Researcher: The target is 5-formyltetrahydrofolate cyclo-ligase from Polyneoptera: MCFILQVLQHPQYVQAKSVSVYLSLEKEIQTGELLEDIFKSGKTCFIPRVRAGSSEMEMIQLHSLDDYADLPVNKWNIKQPSDDNERISIFDTENLDLVLTPGLAFTRNGKRLGRGKGYYDRFLARCFRRYKKNPFTLGLAFKEQIVSDIPTTNTDIIIDQVLYTDN

The starting design is a 76-residue minibinder: MELTFDVEVDGERRRVTPRLLARLGDEIIFLLIVEVRGRTYSVVVLVDKANPSDIEVIRARDEDGNDVEARVRYRN

Backbone model:
Amino acid sequence: MCFILQVLQHPQYVQAKSVSVYLSLEKEIQTGELLEDIFKSGKTCFIPRVRAGSSEMEMIQLHSLDDYADLPVNKWNIKQPSDDNERISIFDTENLDLVLTPGLAFTRNGKRLGRGKGYYDRFLARCFRRYKKNPFTLGLAFKEQIVSDIPTTNTDIIIDQVLYTDN
Amino acid sequence: MELTFDVEVDGERRRVTPRLLARLGDEIIFLLIVEVRGRTYSVVVLVDKANPSDIEVIRARDEDGNDVEARVRYRN
């Protein structure tokens, strides 16, 4: 069974009406097929944006695959809407059901190593303060990204589950 | 050949033997544990096998979890 089908069949994905999904880089679990299923199944999709000079990551609405295809690519090869493109933020909505997270490494019990800027950790902390129900957090990984331990502090968010593939 | 790194943190330089955290193809993530003046610092770096002198500091923290500045260089 291919890894994407494991994600599409995951109960938290199946039940989710609002989903935050990262737009994958080359060395990440690819999210293109997830985007296709999100729109085909009628879920509301939110994607990351980091504006120039900001330390905060937004989650802003992506409307369709055509919308995705039209996104500019920034200098880090990440598709995101331009800084002046106004969009609905996830925090303008009532809830967020599922967050699909990337990472450089994960432990099986939900520790996650990001690129050190803490964008997901701060975003999730804001979710925990803002919403009555916390979103489910699901890390997507290759098997070689699963490690025995990662040093963490109280500002690092422990994610609910990590799914990993053998490749 | 054993990899070692020079880590500059809190105004001091230390030679460190890395601990492997992860391999991502040609990229390797190392954990560097450094003691300066009785305090422990954890520094995480990403290194490309093809160019080990090109070191990205992903994260550096003191023992209380505060972010700190760290400079890291490969040492032969």
């Amino acid at each position: 069974m291919c890894f994407i089908l494991q994600v599409l069949q995951h109960p938290q994905y199946v039940q989710a009406k609002s989903v935050s999904v990262y737009l994958s880089l080359e060395k990440e679990i690819q999210t293109g097929e997830l985007l296709e299923d999100i729109f085909k199944s009628g879920k509301t999709c939110f994607i990351p944006r980091v504006r120039a000079g900001s330390s905060e990551m937004e989650m802003i609405q992506l409307h369709s695959l055509d919308d995705y295809a039209d996104l500019p690519v920034n200098k880090w090869n990440i598709k995101q809407p331009s800084d002046d493109n106004e969009r609905i933020s996830i925090f303008d909505t009532e809830n967020l059901d599922l967050v699909l997270t990337p990472g450089l490494a994960f432990t099986r019990n939900g520790k996650r190593l990001g690129r050190g800027k803490g964008y997901y950790d701060r975003f999730l902390a804001r979710c925990f303060r803002r919403y009555k129900k916390n979103p489910f957090t699901l890390g997507l990984a290759f098997k070689e990204q699963i490690v025995s331990d990662i040093p963490t502090t109280n500002t690092d968010i422990i994610i609910d589950q990590v799914l990993y593939t053998d490749n | 050949m054993e990899l070692t790194f020079d880590v500059e943190v809190d105004g001091e330089r230390r030679r460190v033997t890395p601990r492997l955290l992860a391999r991502l193809g040609d990229e390797i993530i190392f954990l560097l544990i450094v003691e300066v003046r009785g305090r422990t610092y954890s520094v995480v770096v990403l290194v490309d096998k093809a160019n080990p002198s090109d070191i990205e500091v992903i994260r550096a923290r003191d023992e209380d979890g505060n972010d700190v500045e760290a400079r890291v260089r490969y040492r032969n």

How does it sit?

Modeller: Mostly through its strands. Binder residues Ile29, Val44 and Ile58 cover the target's Leu104 and Leu113, while Leu31 meets target Pro151 and Leu24 meets target Gln145. Salt bridges join the binder's Glu27, Glu56 and Arg61 to the target's Lys27, Arg115 and Asp156, respectively. Lys27 and residues numbered above 100 always belong to the target. These structures and all effects on binding are computed estimates, presumably reasonable but not measured.

Researcher: Taking that design as the reference, what about arginine in place of Glu27, the partner of target Lys27, and threonine in place of Ile33, which has no steady contact?

Modeller: The pair is predicted to be neutral, so the reference stays. Thr33 makes no steady contact either, and Arg27 trades the salt bridge for a position near the like-charged Arg115. That bridge seems dispensable here.

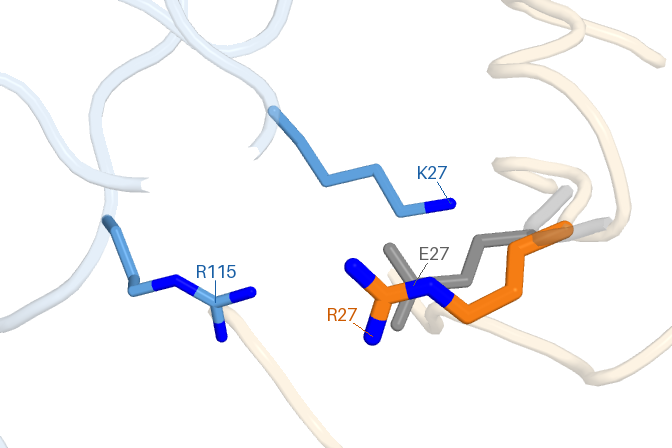
Arginine in place of Glu27 near target Lys27 and Arg115, with the old side chain gray, the new one orange and target residues blue. These views use one predicted model apiece and draw its polar contacts as dashes; the text goes by what most predictions agree on, which may be fewer bonds.

Researcher: And glutamine in place of Glu27, with glutamate in place of Leu21, which grazes Leu113, Val147 and Asp149?

Modeller: Predicted binding is far weaker, with no reliable placement of the binder. Since position 27 tolerated a charge reversal, I suspect Glu21, an acid introduced near hydrophobic residues and Asp149.

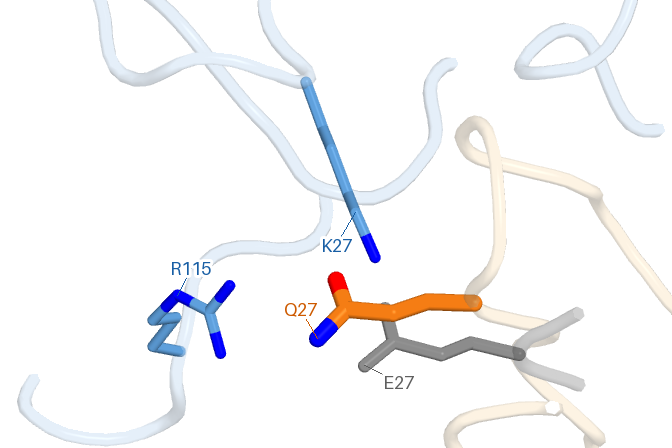
Glutamine in place of Glu27, with target Lys27 and Arg115.

Researcher: Suppose we have phenylalanine in place of Leu21, isoleucine in place of Ala22 and glutamine in place of Leu31. Ala22 brushes Glu144 and Val147, and Leu31 rests on Pro151.

Modeller: That mutant is far inferior by the score, and its position on the target is uncertain. Two larger neighbours may crowd the interface, but the three effects cannot be separated.

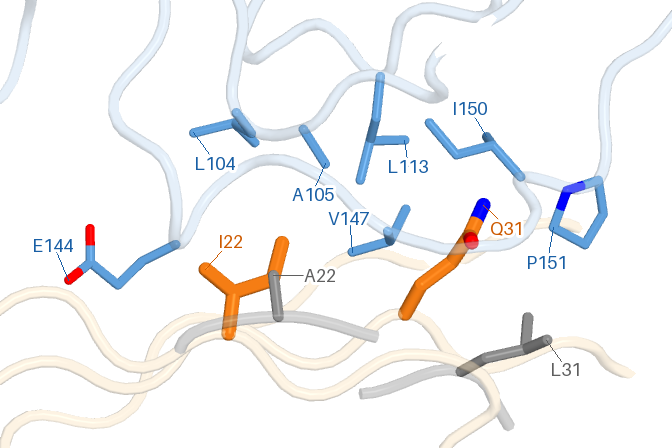
Isoleucine in place of Ala22 and glutamine in place of Leu31, with target residues including Glu144, Val147 and Pro151.

Researcher: What about phenylalanine in place of Leu21 with histidine in place of the salt-bridging Glu27?

Modeller: This is predicted to be strongly deleterious, again without a dependable pose. Phe21 is common to both mutants, suggesting that a rigid ring fits poorly there, though it never appears alone.

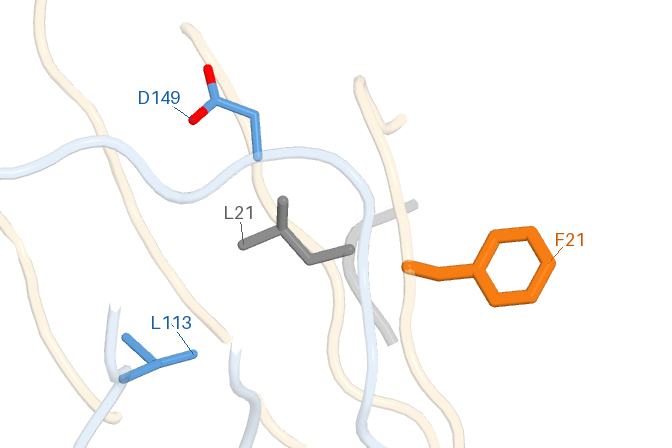
Phenylalanine in place of Leu21, with target Leu113 and Asp149.

Researcher: Now glutamate in place of Leu31, on Pro151, and lysine in place of Arg59, which hydrogen-bonds to that proline's backbone?

Modeller: Predicted binding is stronger, and this becomes the reference. Glu31 still lies against Pro151. Lys59 keeps the hydrogen bond, adds a salt bridge to Asp156 and contacts Leu113, while Leu21 reaches Pro151 and Ile58 reaches Leu113. The slimmer lysine may fit this spot better, although Glu31 could share the credit.

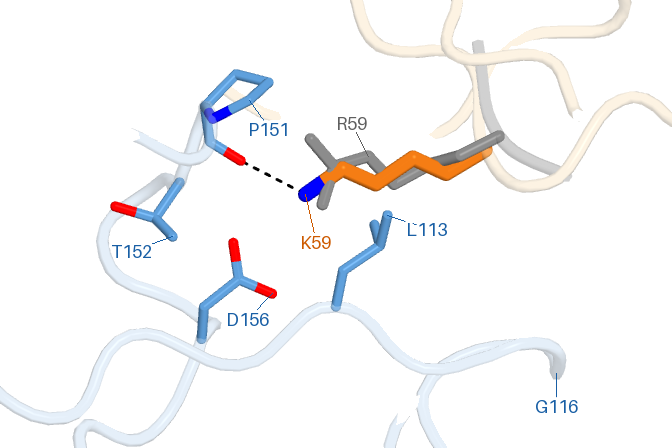
Lysine in place of Arg59, with target residues including Leu113, Pro151 and Asp156.

Researcher: How about alanine in place of Ser42, which just brushes Pro151, and glutamate in place of Asp67, a loop residue with no steady contact?

Modeller: The mutant is inferior by the score. Neither new residue holds a contact. Ile29 picks up Leu104, but Leu21 leaves Pro151, and Ile58 and Lys59 leave Leu113, which may explain the loss.

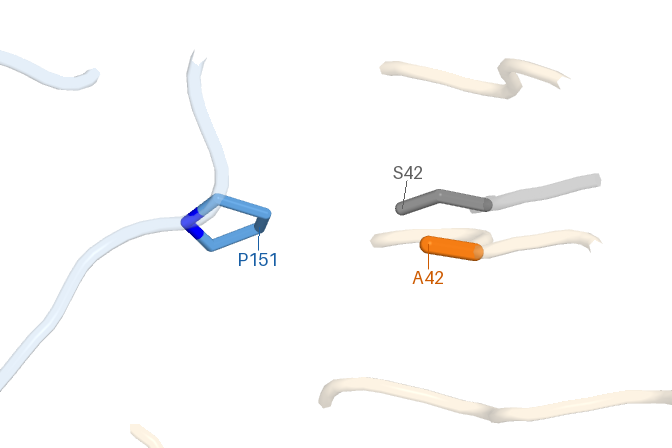
Alanine in place of Ser42, with target Pro151.

Researcher: And serine in place of Glu31, on Pro151, with leucine in place of Ile58, on Leu104 and Leu113?

Modeller: Predicted binding is about the same, so neither is kept. Leu58 holds both leucines and adds Arg115. Ser31 hardly reaches Pro151, but Val44 now meets it, perhaps compensating.

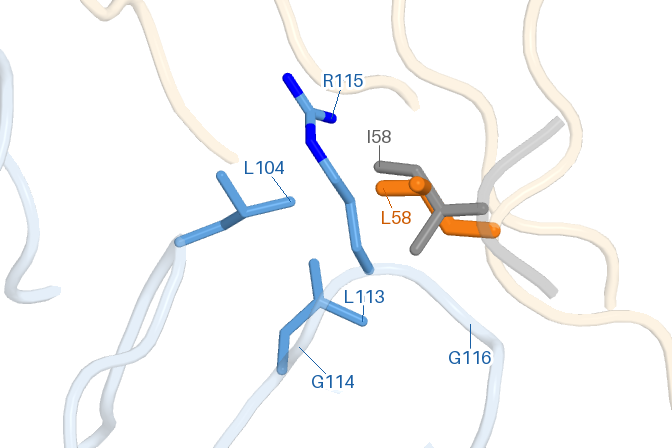
Leucine in place of Ile58, with target residues including Leu104, Leu113 and Arg115.

Researcher: Consider methionine in place of Leu21, alanine in place of Ser42 and proline in place of Ile58. The first two now touch Pro151, the serine only lightly, and Ile58 covers the two leucines.

Modeller: The combination is predicted to be beneficial, and all three carry forward. Met21 contacts Ile150, Ala42 sits against Pro151, and Pro58 spans Leu104, Leu113 and Arg115. Ile29 and Leu46 gain Leu104, and Val44 gains Pro151. This wider nonpolar contact plausibly outweighs losing Lys59's hold on Leu113 and Pro151 and a hydrogen bond from Arg61 to Thr153. Ala42 was also in a poorer mutant, so context may matter.

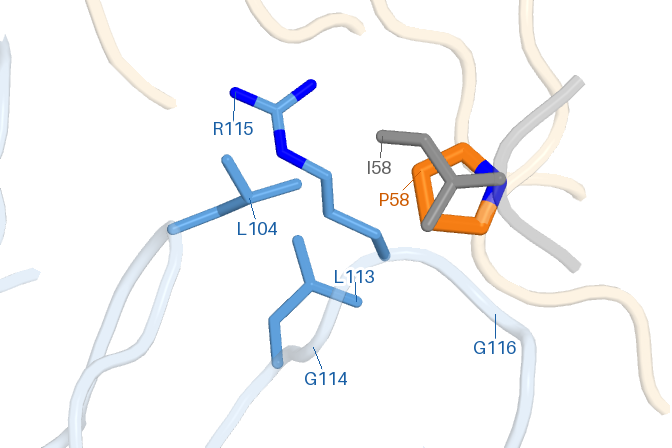
Proline in place of Ile58, with target residues including Leu104, Leu113 and Arg115.

Researcher: What of alanine in place of Leu24, glutamine in place of Ala42 and tryptophan in place of Leu46? Leu24 lies on Glu144 and Gln145, Ala42 on Pro151, and Leu46 on Leu104.

Modeller: Here predicted binding is weaker. Gln42 and Trp46 keep their partners, but Ala24 only skims Glu144, and binder Gly65 loses its hydrogen bonds to Asn154. Shortening residue 24 probably costs packing, and the two bulkier residues may displace the binder.

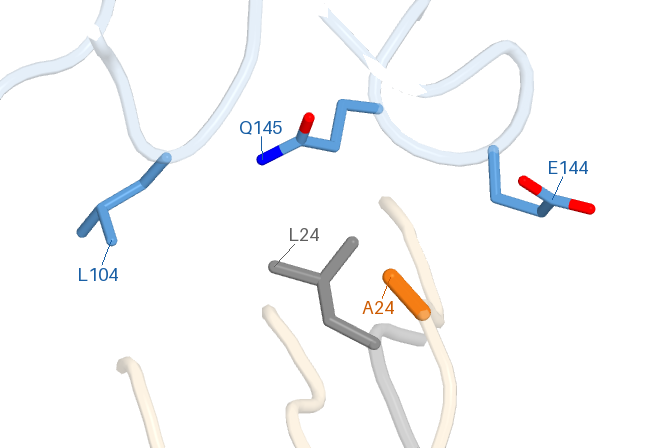
Alanine in place of Leu24, with target Leu104, Glu144 and Gln145.

Researcher: Then lysine in place of Asp26, which grazes target Lys27, and methionine in place of Val44, on Leu113 and Pro151?

Modeller: They are predicted to be deleterious together. Lys26 has no steady contact, possibly through repulsion from Lys27. Met44 keeps both partners, but Met21 moves from Ile150 to Val147, Lys59 stops packing against Thr153, and Gly65 loses a hydrogen bond. The longer side chain may act as a wedge.

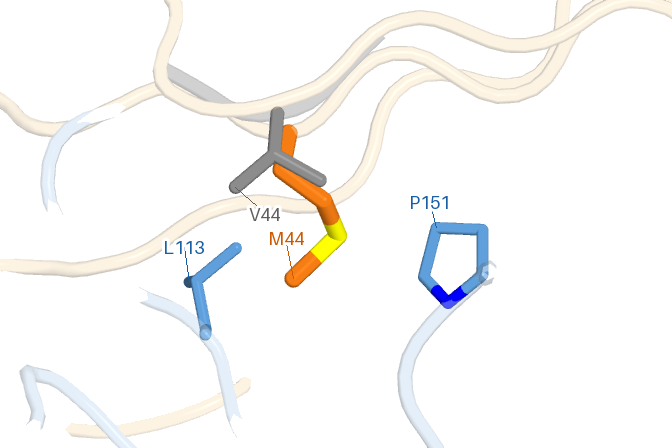
Methionine in place of Val44, with target Leu113 and Pro151.

Researcher: Take tyrosine in place of Arg23, aspartate in place of Glu27 and serine in place of Asp67. In this reference, Arg23 brushes Glu144, Glu27 pairs with Arg115, and Asp67 touches and hydrogen-bonds to Thr153.

Modeller: By the score, that is far inferior. The binder shifts, with Tyr23 grazing Val147 and Ser67 bonding to the backbone of Lys117. Asp27 has no steady partner, perhaps being too short for Arg115. Despite some new contacts, Met21 leaves Ile150 and Ile29 leaves Leu104, which likely adds to the cost.

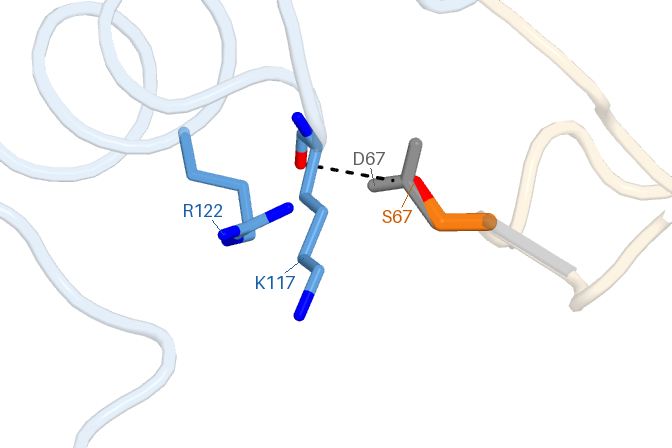
Serine in place of Asp67, with target Lys117 and Arg122 and the old binder laid onto the new pose.

Researcher: How do arginine in place of Glu31 and glutamine in place of Asn66 fare? Glu31 now only skims Pro151, and Asn66 skims Thr153 and Asn154.

Modeller: They are predicted to be neutral and are not kept. Arg31 lightly touches Asp149 and Pro151, and Gln66 keeps the same faint contacts. Arg61 gains a hydrogen bond to the Thr152 backbone as Gly65 loses one to Asn154. Both positions seem peripheral enough to accept these changes.

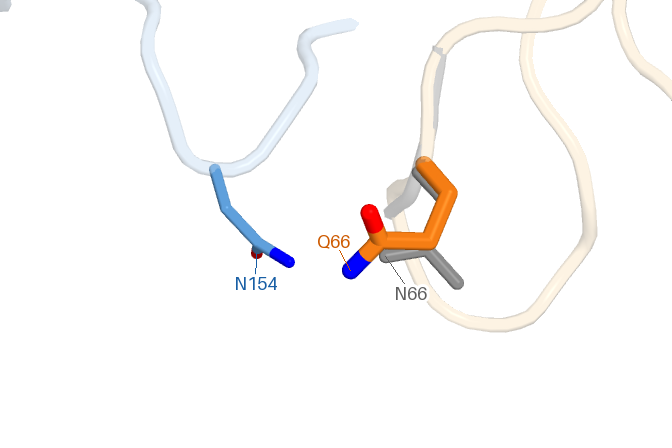
Glutamine in place of Asn66, with target Asn154.

Researcher: What about valine in place of Leu46, on Leu104, and arginine in place of Lys59, which packs and hydrogen-bonds with Thr153 and pairs with Asp156?

Modeller: Predicted binding is much weaker. Val46 scarcely reaches Leu104 or Arg115. Arg59 turns to Leu113 and the Pro151 backbone, giving up Thr153 and Asp156, while Ile29 loses Leu113 and Met21 loses Ile150. This fits a preference for lysine at 59, though the shorter valine may also hurt.

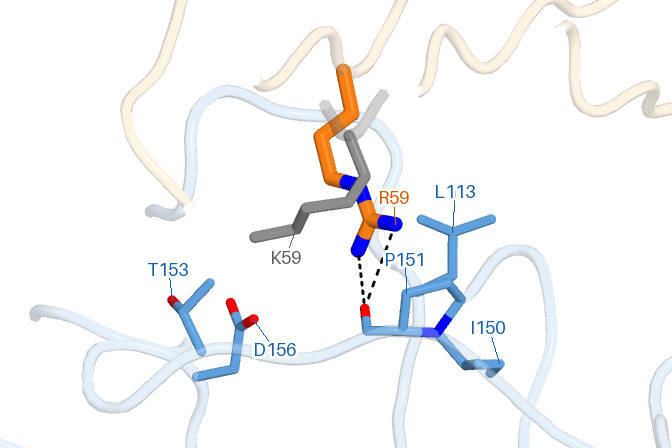
Arginine in place of Lys59, with target residues including Leu113, Pro151, Thr153 and Asp156.

Researcher: And asparagine in place of Ile29, on Leu104 and Leu113, with aspartate in place of Glu31, at the edge of Pro151?

Modeller: The pair is predicted to be highly deleterious, and no convincing pose emerges. Position 31 has accepted varied polar residues, so the likelier cause is Asn29, whose amide would face two leucines with little to hydrogen-bond to.

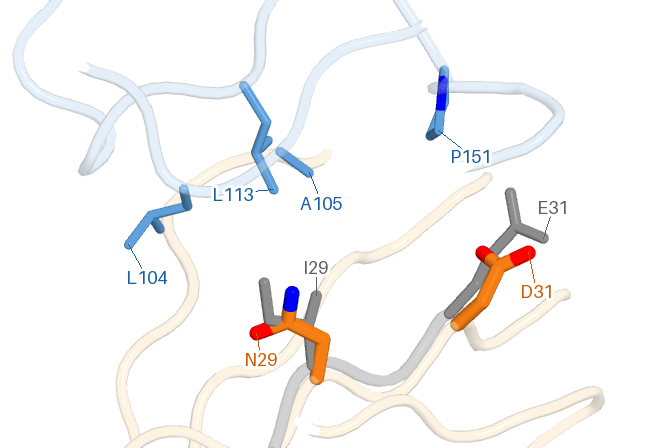
Asparagine in place of Ile29 and aspartate in place of Glu31, laid onto the earlier design's pose, with target Leu104, Ala105, Leu113 and Pro151.

Researcher: Suppose we have arginine in place of Glu35, which has no steady contact, and glutamate in place of Asp67, bonded to Thr153.

Modeller: This mutant is superior by the score and becomes the reference. Arg35 has no steady contact, and Glu67 only brushes Thr153. Leu24 trades Glu144 for Lys27 and Phe142, Glu27 settles against Lys27, and Lys59 loses its hydrogen bond to Thr153. The mutated residues' own contacts do not explain the gain, and Glu67 also appeared in a poorer mutant.

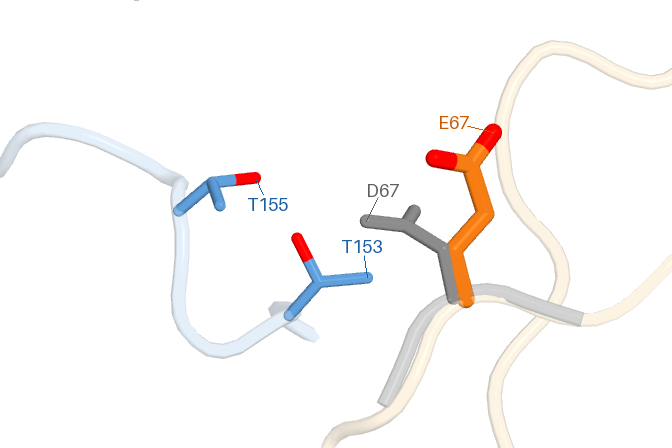
Glutamate in place of Asp67, with target Thr153 and Thr155.

Researcher: What about histidine in place of Arg19 and isoleucine in place of Asp48, neither in steady contact with the target?

Modeller: Predicted binding is far weaker. Both new residues also lack steady contacts, while Asp26 gains a salt bridge to Lys27 and Lys59 meets Leu113. The contacts leave this loss unexplained.

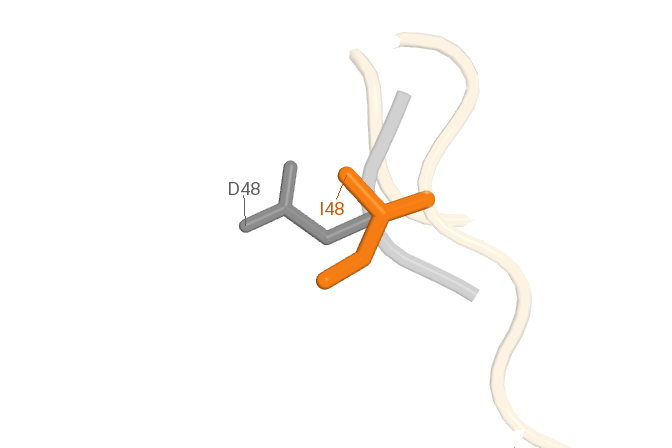
Isoleucine in place of Asp48, with no target residue close enough to be drawn.

Researcher: Which design is best overall?

Modeller: The reference carrying Met21, Glu31, Arg35, Ala42, Pro58, Lys59 and Glu67. Its predicted binding is far stronger than the starting design's, and its interface is modelled with confidence: MELTFDVEVDGERRRVTPRLMARLGDEIIFELIVRVRGRTYAVVVLVDKANPSDIEVPKARDEDGNEVEARVRYRN

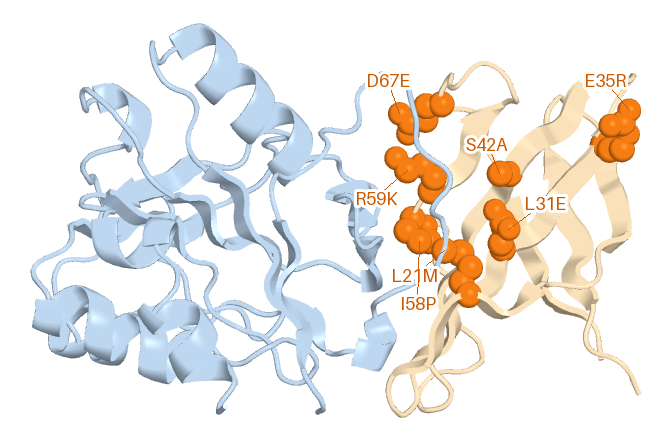
The whole final complex, with the target pale blue, the binder pale orange and side chains that differ from the start as orange spheres.

Researcher: So what does this target want from a binder?

Modeller: The predictions favor a close-fitting nonpolar surface over the target's Leu104, Leu113 and Pro151, supplied by Ile29, Ala42, Val44, Leu46 and Pro58. Beside it, flexible Met21 reaches Ile150, and Leu24 covers Lys27, Phe142 and Gln145. Around the rim they favor glutamates at 27 and 56 facing Arg115, lysine at 59 facing Asp156, and hydrogen bonds from Arg61 to Thr152 and from Gly65 and Asn66 to Asn154. Position 31 is fairly permissive.

Since the mutations came in groups, the cautions are inferences. The predictions argue against a polar residue at 29, an acid or aromatic ring at 21, extra bulk at 44, shortening 24 or 46, and arginine at 59. Even positions without steady contacts, such as 19 and 48, should not be assumed free to change.